Antibody variants against a helical patch of a PadR regulator

An arginine projects from a helix of the target, a bacterial transcription regulator PadR N-terminal domain-containing protein, and the backbone of an antibody loop hydrogen-bonds to it. Beside it lie an alanine and a run of glutamates.

Target: MVNKISSDLLRGHTDTIILKLLQSGDKYGYEISKLIHANSGGEYELKEATMYSSLKRLEHDGNITSYWGDETQGGRRKYYKVTARGRETYELNKENWESAKRILDHLL

Starting antibody Fv: VH: EVQLVQSGAEVKKPGSSVKVSCKASGGTIGDYYVSWVRQAPGQGLEWMGGIWATYGEINYAQKFQGRVTITADESTSTAYMELSSLRSEDTAVYYCARGLTNSPFVLASWGQGTLVTVSS VL: NFMLTQPHSVSESPGKTVTISCTRSSGSIGNYGVYWYQQRPGSAPTTVIYRNNKRPSGVPDRFSGSIDSSSNSASLTISGLKTEDEADYYCQSRADSSPGLVFGGGTKLTVL

Predicted complex (target, then binder):
Amino acid sequence: MVNKISSDLLRGHTDTIILKLLQSGDKYGYEISKLIHANSGGEYELKEATMYSSLKRLEHDGNITSYWGDETQGGRRKYYKVTARGRETYELNKENWESAKRILDHLL
Amino acid sequence: EVQLVQSGAEVKKPGSSVKVSCKASGGTIGDYYVSWVRQAPGQGLEWMGGIWATYGEINYAQKFQGRVTITADESTSTAYMELSSLRSEDTAVYYCARGLTNSPFVLASWGQGTLVTVSS
Amino acid sequence: NFMLTQPHSVSESPGKTVTISCTRSSGSIGNYGVYWYQQRPGSAPTTVIYRNNKRPSGVPDRFSGSIDSSSNSASLTISGLKTEDEADYYCQSRADSSPGLVFGGGTKLTVL
Repeated sequence: MVNKISSDLLRGHTDTIILKLLQSGDKYGYEISKLIHANSGGEYELKEATMYSSLKRLEHDGNITSYWGDETQGGRRKYYKVTARGRETYELNKENWESAKRILDHLL
Repeated sequence: EVQLVQSGAEVKKPGSSVKVSCKASGGTIGDYYVSWVRQAPGQGLEWMGGIWATYGEINYAQKFQGRVTITADESTSTAYMELSSLRSEDTAVYYCARGLTNSPFVLASWGQGTLVTVSS
Repeated sequence: NFMLTQPHSVSESPGKTVTISCTRSSGSIGNYGVYWYQQRPGSAPTTVIYRNNKRPSGVPDRFSGSIDSSSNSASLTISGLKTEDEADYYCQSRADSSPGLVFGGGTKLTVL
């Protein structure tokens, strides 16, 4: 039985989720998507288009940088790295989420 | 508490450069984001840039891009800010400040400041 | 490329409450976080508020921070004013999409 969460409920948090993952080291897109699926207990699958839209926004806003890794059999992989700004963005967003969770717990 | 101790006051001529040091006690300089902030006499605070040596990240404010170089020496636990092509309007107190481990732009500890006077 | 606007000076009597405003000219103030610094004459600044409303260890709870989305501003509120609170106060926030930090012009608090 699958009780997958609606992507609409998580849409506003994609940036924050990716920033959290990148704090443990630089990652490429497929690795990010696999970790999101695994860390959610298989209950959330981040669509590729949504993930790359988030990565583009994060990079444009200075929260991450990117670079190309060494060639492999599948070609070069683009790695993403969180910046100092991105670490601060994560903390602000997490605090905002904690506030929202507290409020919703009282209203729902 | 980690303390930041800066090099002493300097008097410089226009066109020269100055290099200010910021030594961290009780920790490794590269573990923290270290910002450089200056304050001209009677004026407010101005961010110049910063470095997070462990992560290889260096940032410069647009106004100072091309004139400022920020470095760190992890073996001596010291950060440096070098400002070139000095002008009289660069006369200011220059501060280093470090962030928290998980909050790099919380300027949690400040050095005592280094007065740089640019005069002919 | 935005500004943080503070009043040039405020004054209030010991024991009273003062509020120092910090208005952001562009971008929603709630998206970037606001930091407050106290600077006594001849001294380096110290942090009194970080990320809108949090106090570092050692800062008394009579210092509080808030944001107001409708006016796109932040406030530092100091209750129970003491003469040692006389200082310059700076707000700070981060740039929209660059790594920079921006300070307000500063507010001189006089305790009379």

All structures and outcomes here are computed predictions, and none has been confirmed by experiment. Numbering is sequential along each chain, and residues without a heavy-chain or light-chain label belong to the target. Each variant is compared with the parent sequence, the best design so far, and its swaps carry forward only where stated.

Heavy-chain Y55 hydrogen-bonds through its backbone to K81, while heavy-chain E57 rests against T83 and bonds to the A84 backbone. What does heavy-chain Y55I/E57M do?

Result: It scores far below the parent sequence, with no reliable placement on the target. Methionine cannot replace the carboxylate's hydrogen bond, a plausible cause.

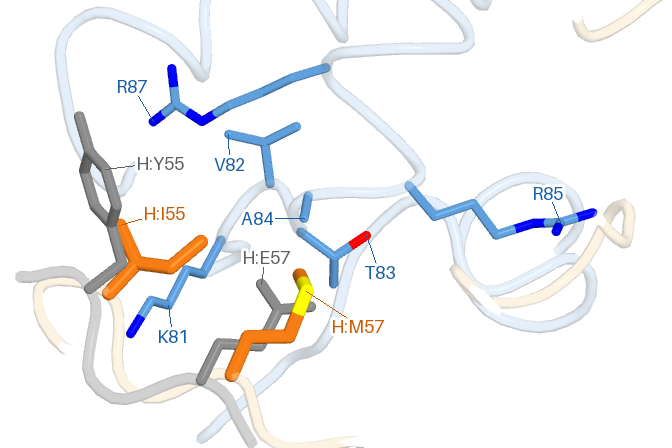
Heavy-chain Y55I/E57M overlaid on the parent pose near K81, T83 and A84, with old side chains gray, new ones orange and target residues blue. These views use one predicted model apiece and draw its polar contacts as dashes; the text counts only contacts that most of the models share.

Light-chain R51 lies against E91 and L92 and salt-bridges E95, and the light-chain A95 backbone bonds to R85. How does light-chain R51D/A95E fare?

Result: By the model, it is far less likely to bind. No dependable pose emerges, probably because the added acids repel the glutamate-rich helix.

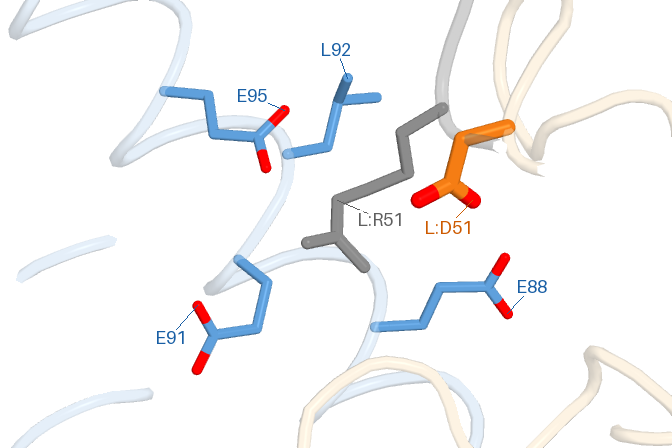
Light-chain R51D beside E88, E91, L92 and E95.

Heavy-chain E57 meets T83 and A84, and light-chain S97 touches D61. What follows from heavy-chain E57D with light-chain S97M?

Result: The variant scores far below its parent. Methionine shifts to H60, and aspartate keeps the A84 bond but loses T83, perhaps for lack of reach.

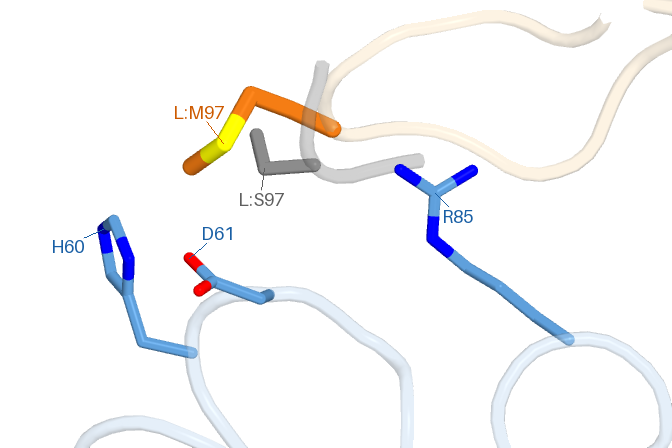
Light-chain S97M near H60, D61 and R85.

Light-chain A95 and D96 both bond to R85 through their backbones. What about light-chain A95P/D96N?

Result: It scores above the parent sequence and replaces it. The contacts are unchanged and do not explain the gain, though proline may stiffen the loop and asparagine removes a negative charge near an acidic surface.

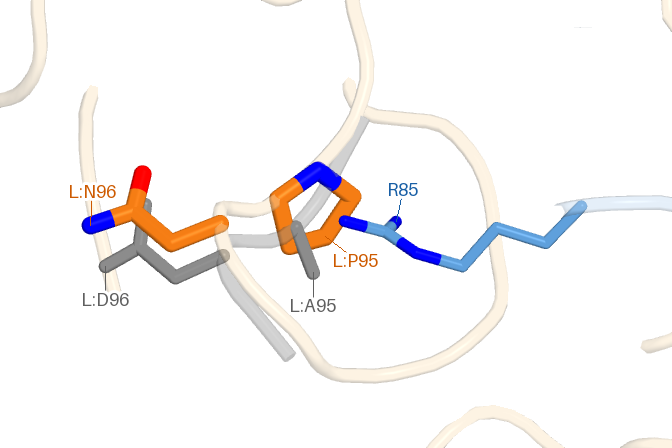
Light-chain A95P/D96N at R85.

Light-chain S97 touches D61, and the light-chain S98 backbone bonds to R85. How does light-chain S97K/S98N compare?

Result: It scores about level with the parent. Lysine spans H60 and D61, and asparagine adds a backbone-to-backbone bond with D61, to no evident benefit.

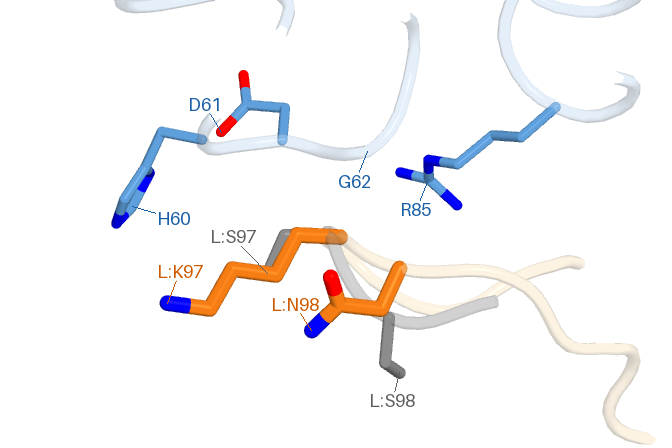
Light-chain S97K/S98N near H60, D61, G62 and R85.

Heavy-chain W52 covers A84 and R87, whereas light-chain Y32 only grazes R85 and L92. What comes of heavy-chain W52E with light-chain Y32L?

Result: The model finds binding about as likely as before. Glutamate forms a salt bridge with R87, which may offset the lost ring packing, and leucine stays peripheral.

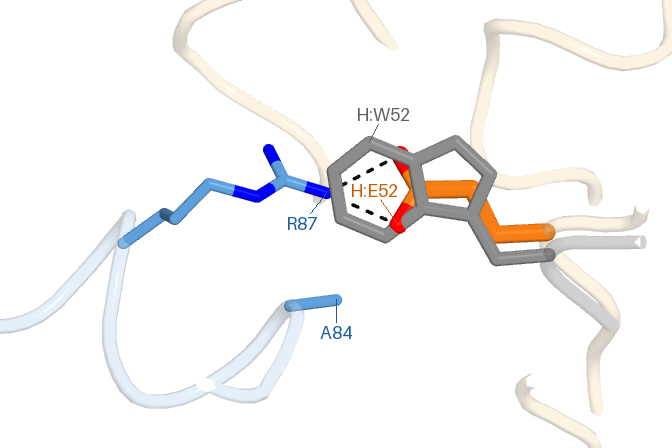
Heavy-chain W52E beside A84 and R87.

The heavy-chain Y55 backbone bonds to K81, and light-chain S97 sits against D61. Where does heavy-chain Y55D with light-chain S97Q land?

Result: It roughly ties the parent. Aspartate keeps the backbone bond and salt-bridges K81, while glutamine adds a hydrogen bond to H60. Such polar contacts may barely repay the cost of displacing water.

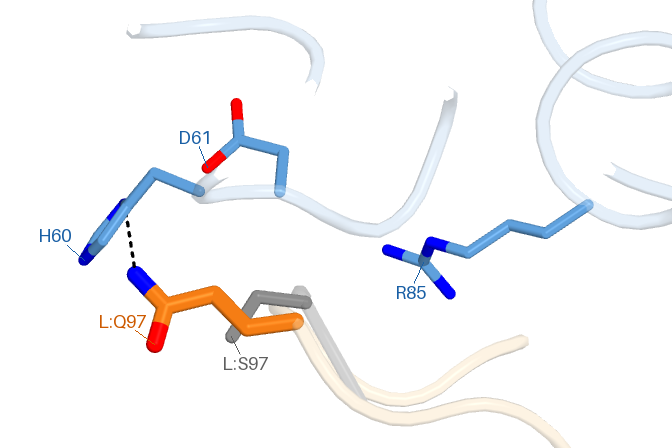
Light-chain S97Q near H60, D61 and R85.

Heavy-chain E57 contacts T83 and A84, and heavy-chain S103 brushes E88 and E91. What does heavy-chain E57D/S103L do?

Result: It scores far below the parent. Leucine reaches E91, but aspartate again loses T83. Two large drops sharing this swap suggest that glutamate's length matters.

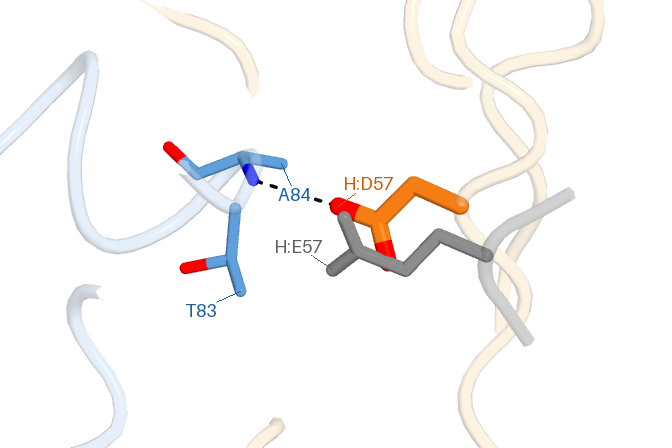
Heavy-chain E57D beside T83 and A84.

Light-chain G33 hardly reaches L92, and light-chain K54 leans on E95. How does light-chain G33L/K54T fare?

Result: Binding is less likely, by the model. Leucine presses against E88 and L92, threonine leaves E95, and E88 loses bonds to heavy-chain F105 and light-chain R51. Crowding or the lost positive charge could be responsible.

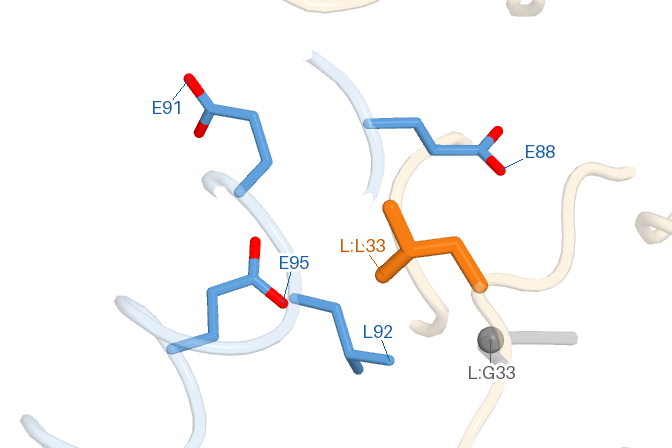
Light-chain G33L near E88, E91, L92 and E95.

With heavy-chain E57 on T83 and A84, and heavy-chain S103 skimming E88 and E91, what about heavy-chain E57I/S103R?

Result: This variant scores far below the parent and docks differently. Isoleucine lies on A84, R87 and E88, and arginine pairs with E95 and E98. Losing the A84 backbone bond may let the antibody slide.

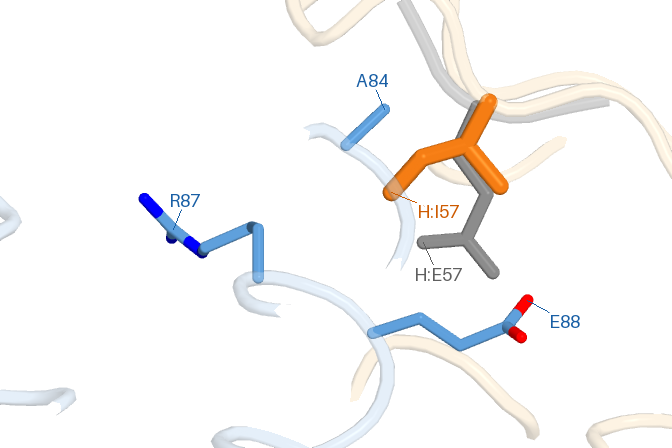
Heavy-chain E57I near A84, R87 and E88, with the old binder overlaid on the variant's pose.

Light-chain G30 grazes L92 and target N96, and the light-chain S98 backbone bonds to R85. How does light-chain G30S/S98G compare?

Result: It scores above the parent sequence, and both swaps carry forward. Serine's backbone bonds to target N96, and glycine keeps R85 while adding a backbone bond with D61. Asparagine made that same bond without a gain, so glycine's flexibility or the serine may be what counts.

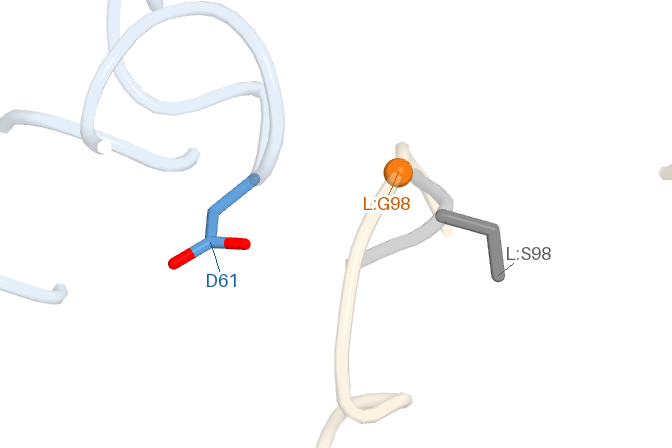
Light-chain S98G beside D61.

Heavy-chain E57 engages T83 and A84, and the light-chain P95 backbone bonds to R85. What follows from heavy-chain E57K with light-chain P95N?

Result: The model finds it far less likely to bind and cannot place it reliably. Lysine cannot accept a backbone hydrogen bond, a likely cause, though removing proline may contribute.

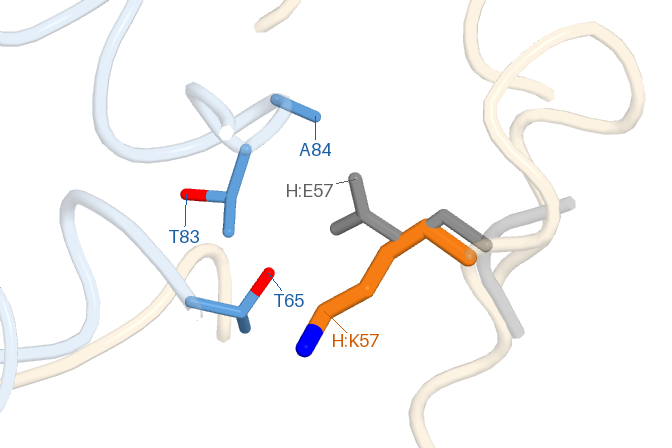
Heavy-chain E57K overlaid on the parent pose near T65, T83 and A84.

Heavy-chain P104 sits on A84 and R87, and light-chain Y35 both touches and hydrogen-bonds to E88. What about heavy-chain P104N with light-chain Y35H?

Result: It scores below the parent. Asparagine bonds to the A84 backbone but leaves R87, and histidine keeps only the hydrogen bond to E88. Reduced packing probably accounts for the drop.

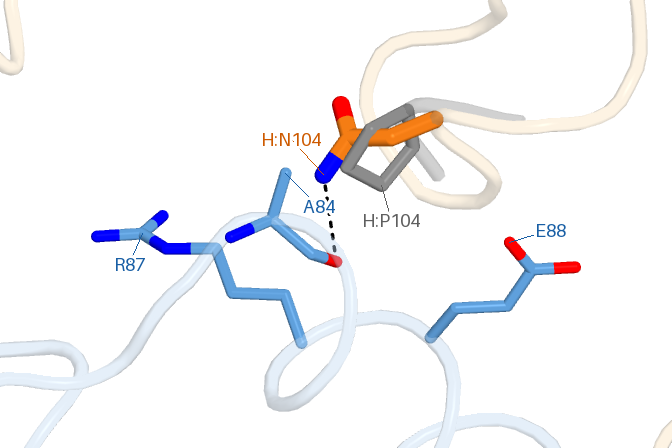
Heavy-chain P104N near A84, R87 and E88.

Heavy-chain S103 brushes E88 and E91, and the light-chain G98 backbone bonds to D61 and R85. Where does heavy-chain S103Y with light-chain G98D land?

Result: It scores far below the parent. Tyrosine meets E91, but heavy-chain P104 leaves R87, and aspartate loses the D61 bond. Tyrosine's bulk and an acid next to D61 are both plausible causes.

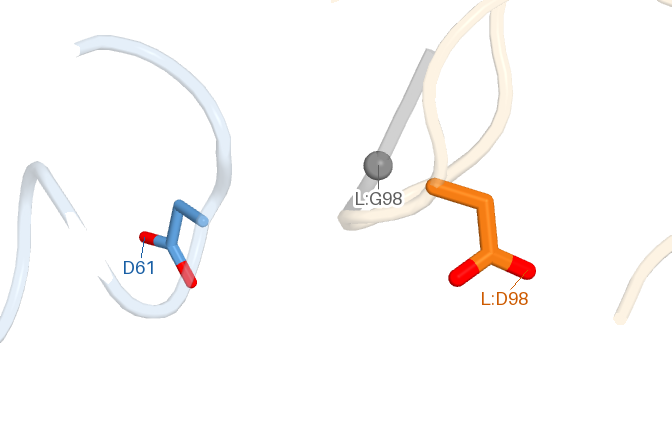
Light-chain G98D beside D61.

Light-chain G98 bonds to D61 and R85, while light-chain P99 makes no lasting contact. What does light-chain G98P/P99N do?

Result: By the model, binding becomes less likely. The new proline touches G62 and loses both backbone bonds, perhaps because it is rigid and lacks an amide hydrogen.

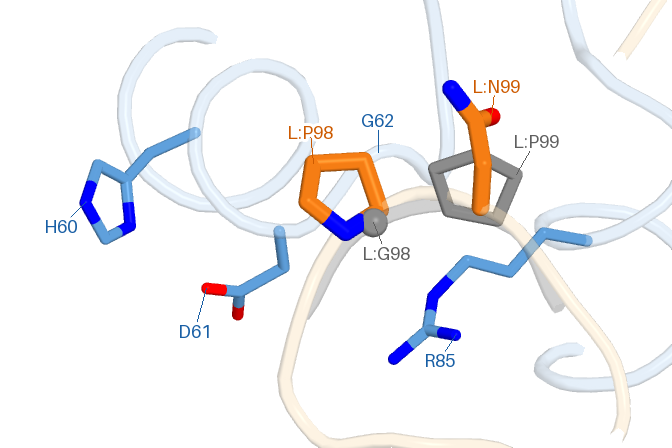
Light-chain G98P/P99N near H60, D61, G62 and R85.

Heavy-chain Y33 rests on A84, and heavy-chain S103 grazes E88 and E91. How does heavy-chain Y33K/S103E fare?

Result: The pair scores far below the parent. Lysine scarcely reaches A84, and the new glutamate sits close to E88, so lost packing and repulsion may both contribute.

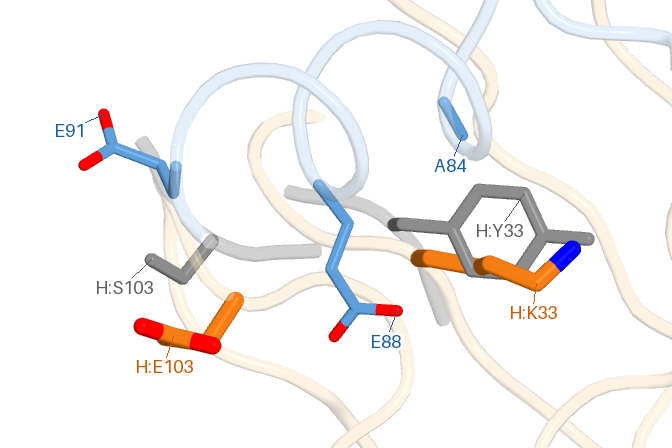
Heavy-chain Y33K/S103E near A84, E88 and E91.

Heavy-chain F105 lies across A84, R85 and E88, its backbone bonding to E88, which heavy-chain V106 only brushes. What comes of heavy-chain F105M/V106A?

Result: It scores above the parent sequence and takes its place. Methionine keeps those contacts, while heavy-chain N102 now meets E91 and heavy-chain S103 bonds to E88. Slimmer side chains may let the loop settle closer.

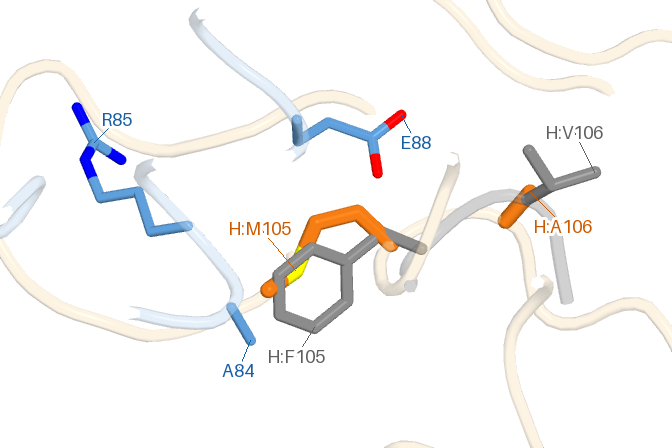
Heavy-chain F105M/V106A near A84, R85 and E88.

Heavy-chain P104 covers A84, R87 and E88, and light-chain R51 touches E91 and L92 and salt-bridges E95. How does heavy-chain P104N with light-chain R51N compare?

Result: It is far less likely to bind, by the model. The heavy-chain asparagine bonds to A84 and E88 but leaves R87. The light-chain asparagine loses E91 and holds E95 by a hydrogen bond alone. Neutral hydrogen bonds seem poor substitutes for packing and charge pairing here.

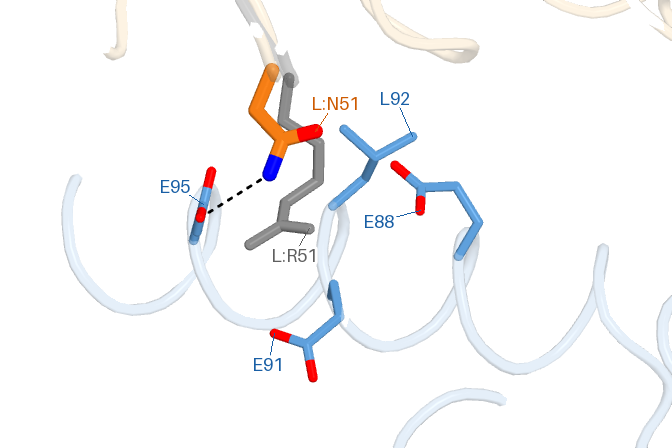
Light-chain R51N beside E88, E91, L92 and E95.

The best design combines light-chain G30S/A95P/D96N/S98G with heavy-chain F105M/V106A. It scores far above the start, and its interface is confidently predicted.

Final sequence: VH: EVQLVQSGAEVKKPGSSVKVSCKASGGTIGDYYVSWVRQAPGQGLEWMGGIWATYGEINYAQKFQGRVTITADESTSTAYMELSSLRSEDTAVYYCARGLTNSPMALASWGQGTLVTVSS VL: NFMLTQPHSVSESPGKTVTISCTRSSGSISNYGVYWYQQRPGSAPTTVIYRNNKRPSGVPDRFSGSIDSSSNSASLTISGLKTEDEADYYCQSRPNSGPGLVFGGGTKLTVL

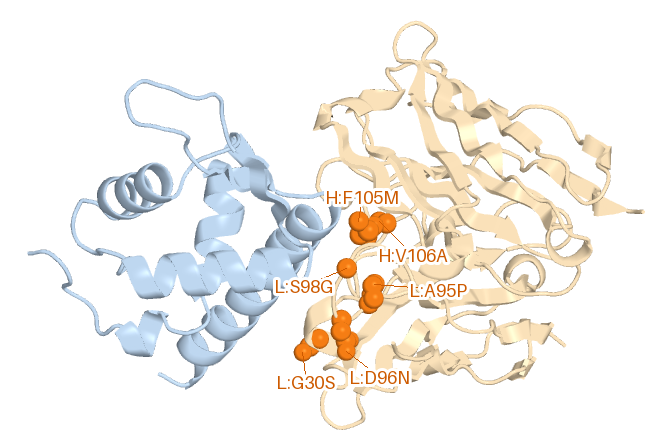
The final complex, with the target pale blue, the binder pale orange and changed side chains as orange spheres.

Since swaps came in pairs, preferences at single positions remain inferences. Around A84, the predictions favor heavy-chain E57, long enough to touch T83 while bonding to the A84 backbone, together with packing from heavy-chain Y33, P104 and M105 and small residues at heavy-chain 103 and 106. Along E88, E91 and E95, they favor light-chain Y35 and the positive charges of light-chain R51 and K54. At R85 and D61, they favor backbone hydrogen bonds from light-chain P95, N96 and G98, with light-chain S30 reaching target N96 at the far edge.

Heavy-chain 52 and 55 and light-chain 97 appear to tolerate polar replacements. The predictions argue against replacing heavy-chain E57, enlarging heavy-chain S103, placing acids opposite the target's glutamates, and putting proline or aspartate at light-chain 98.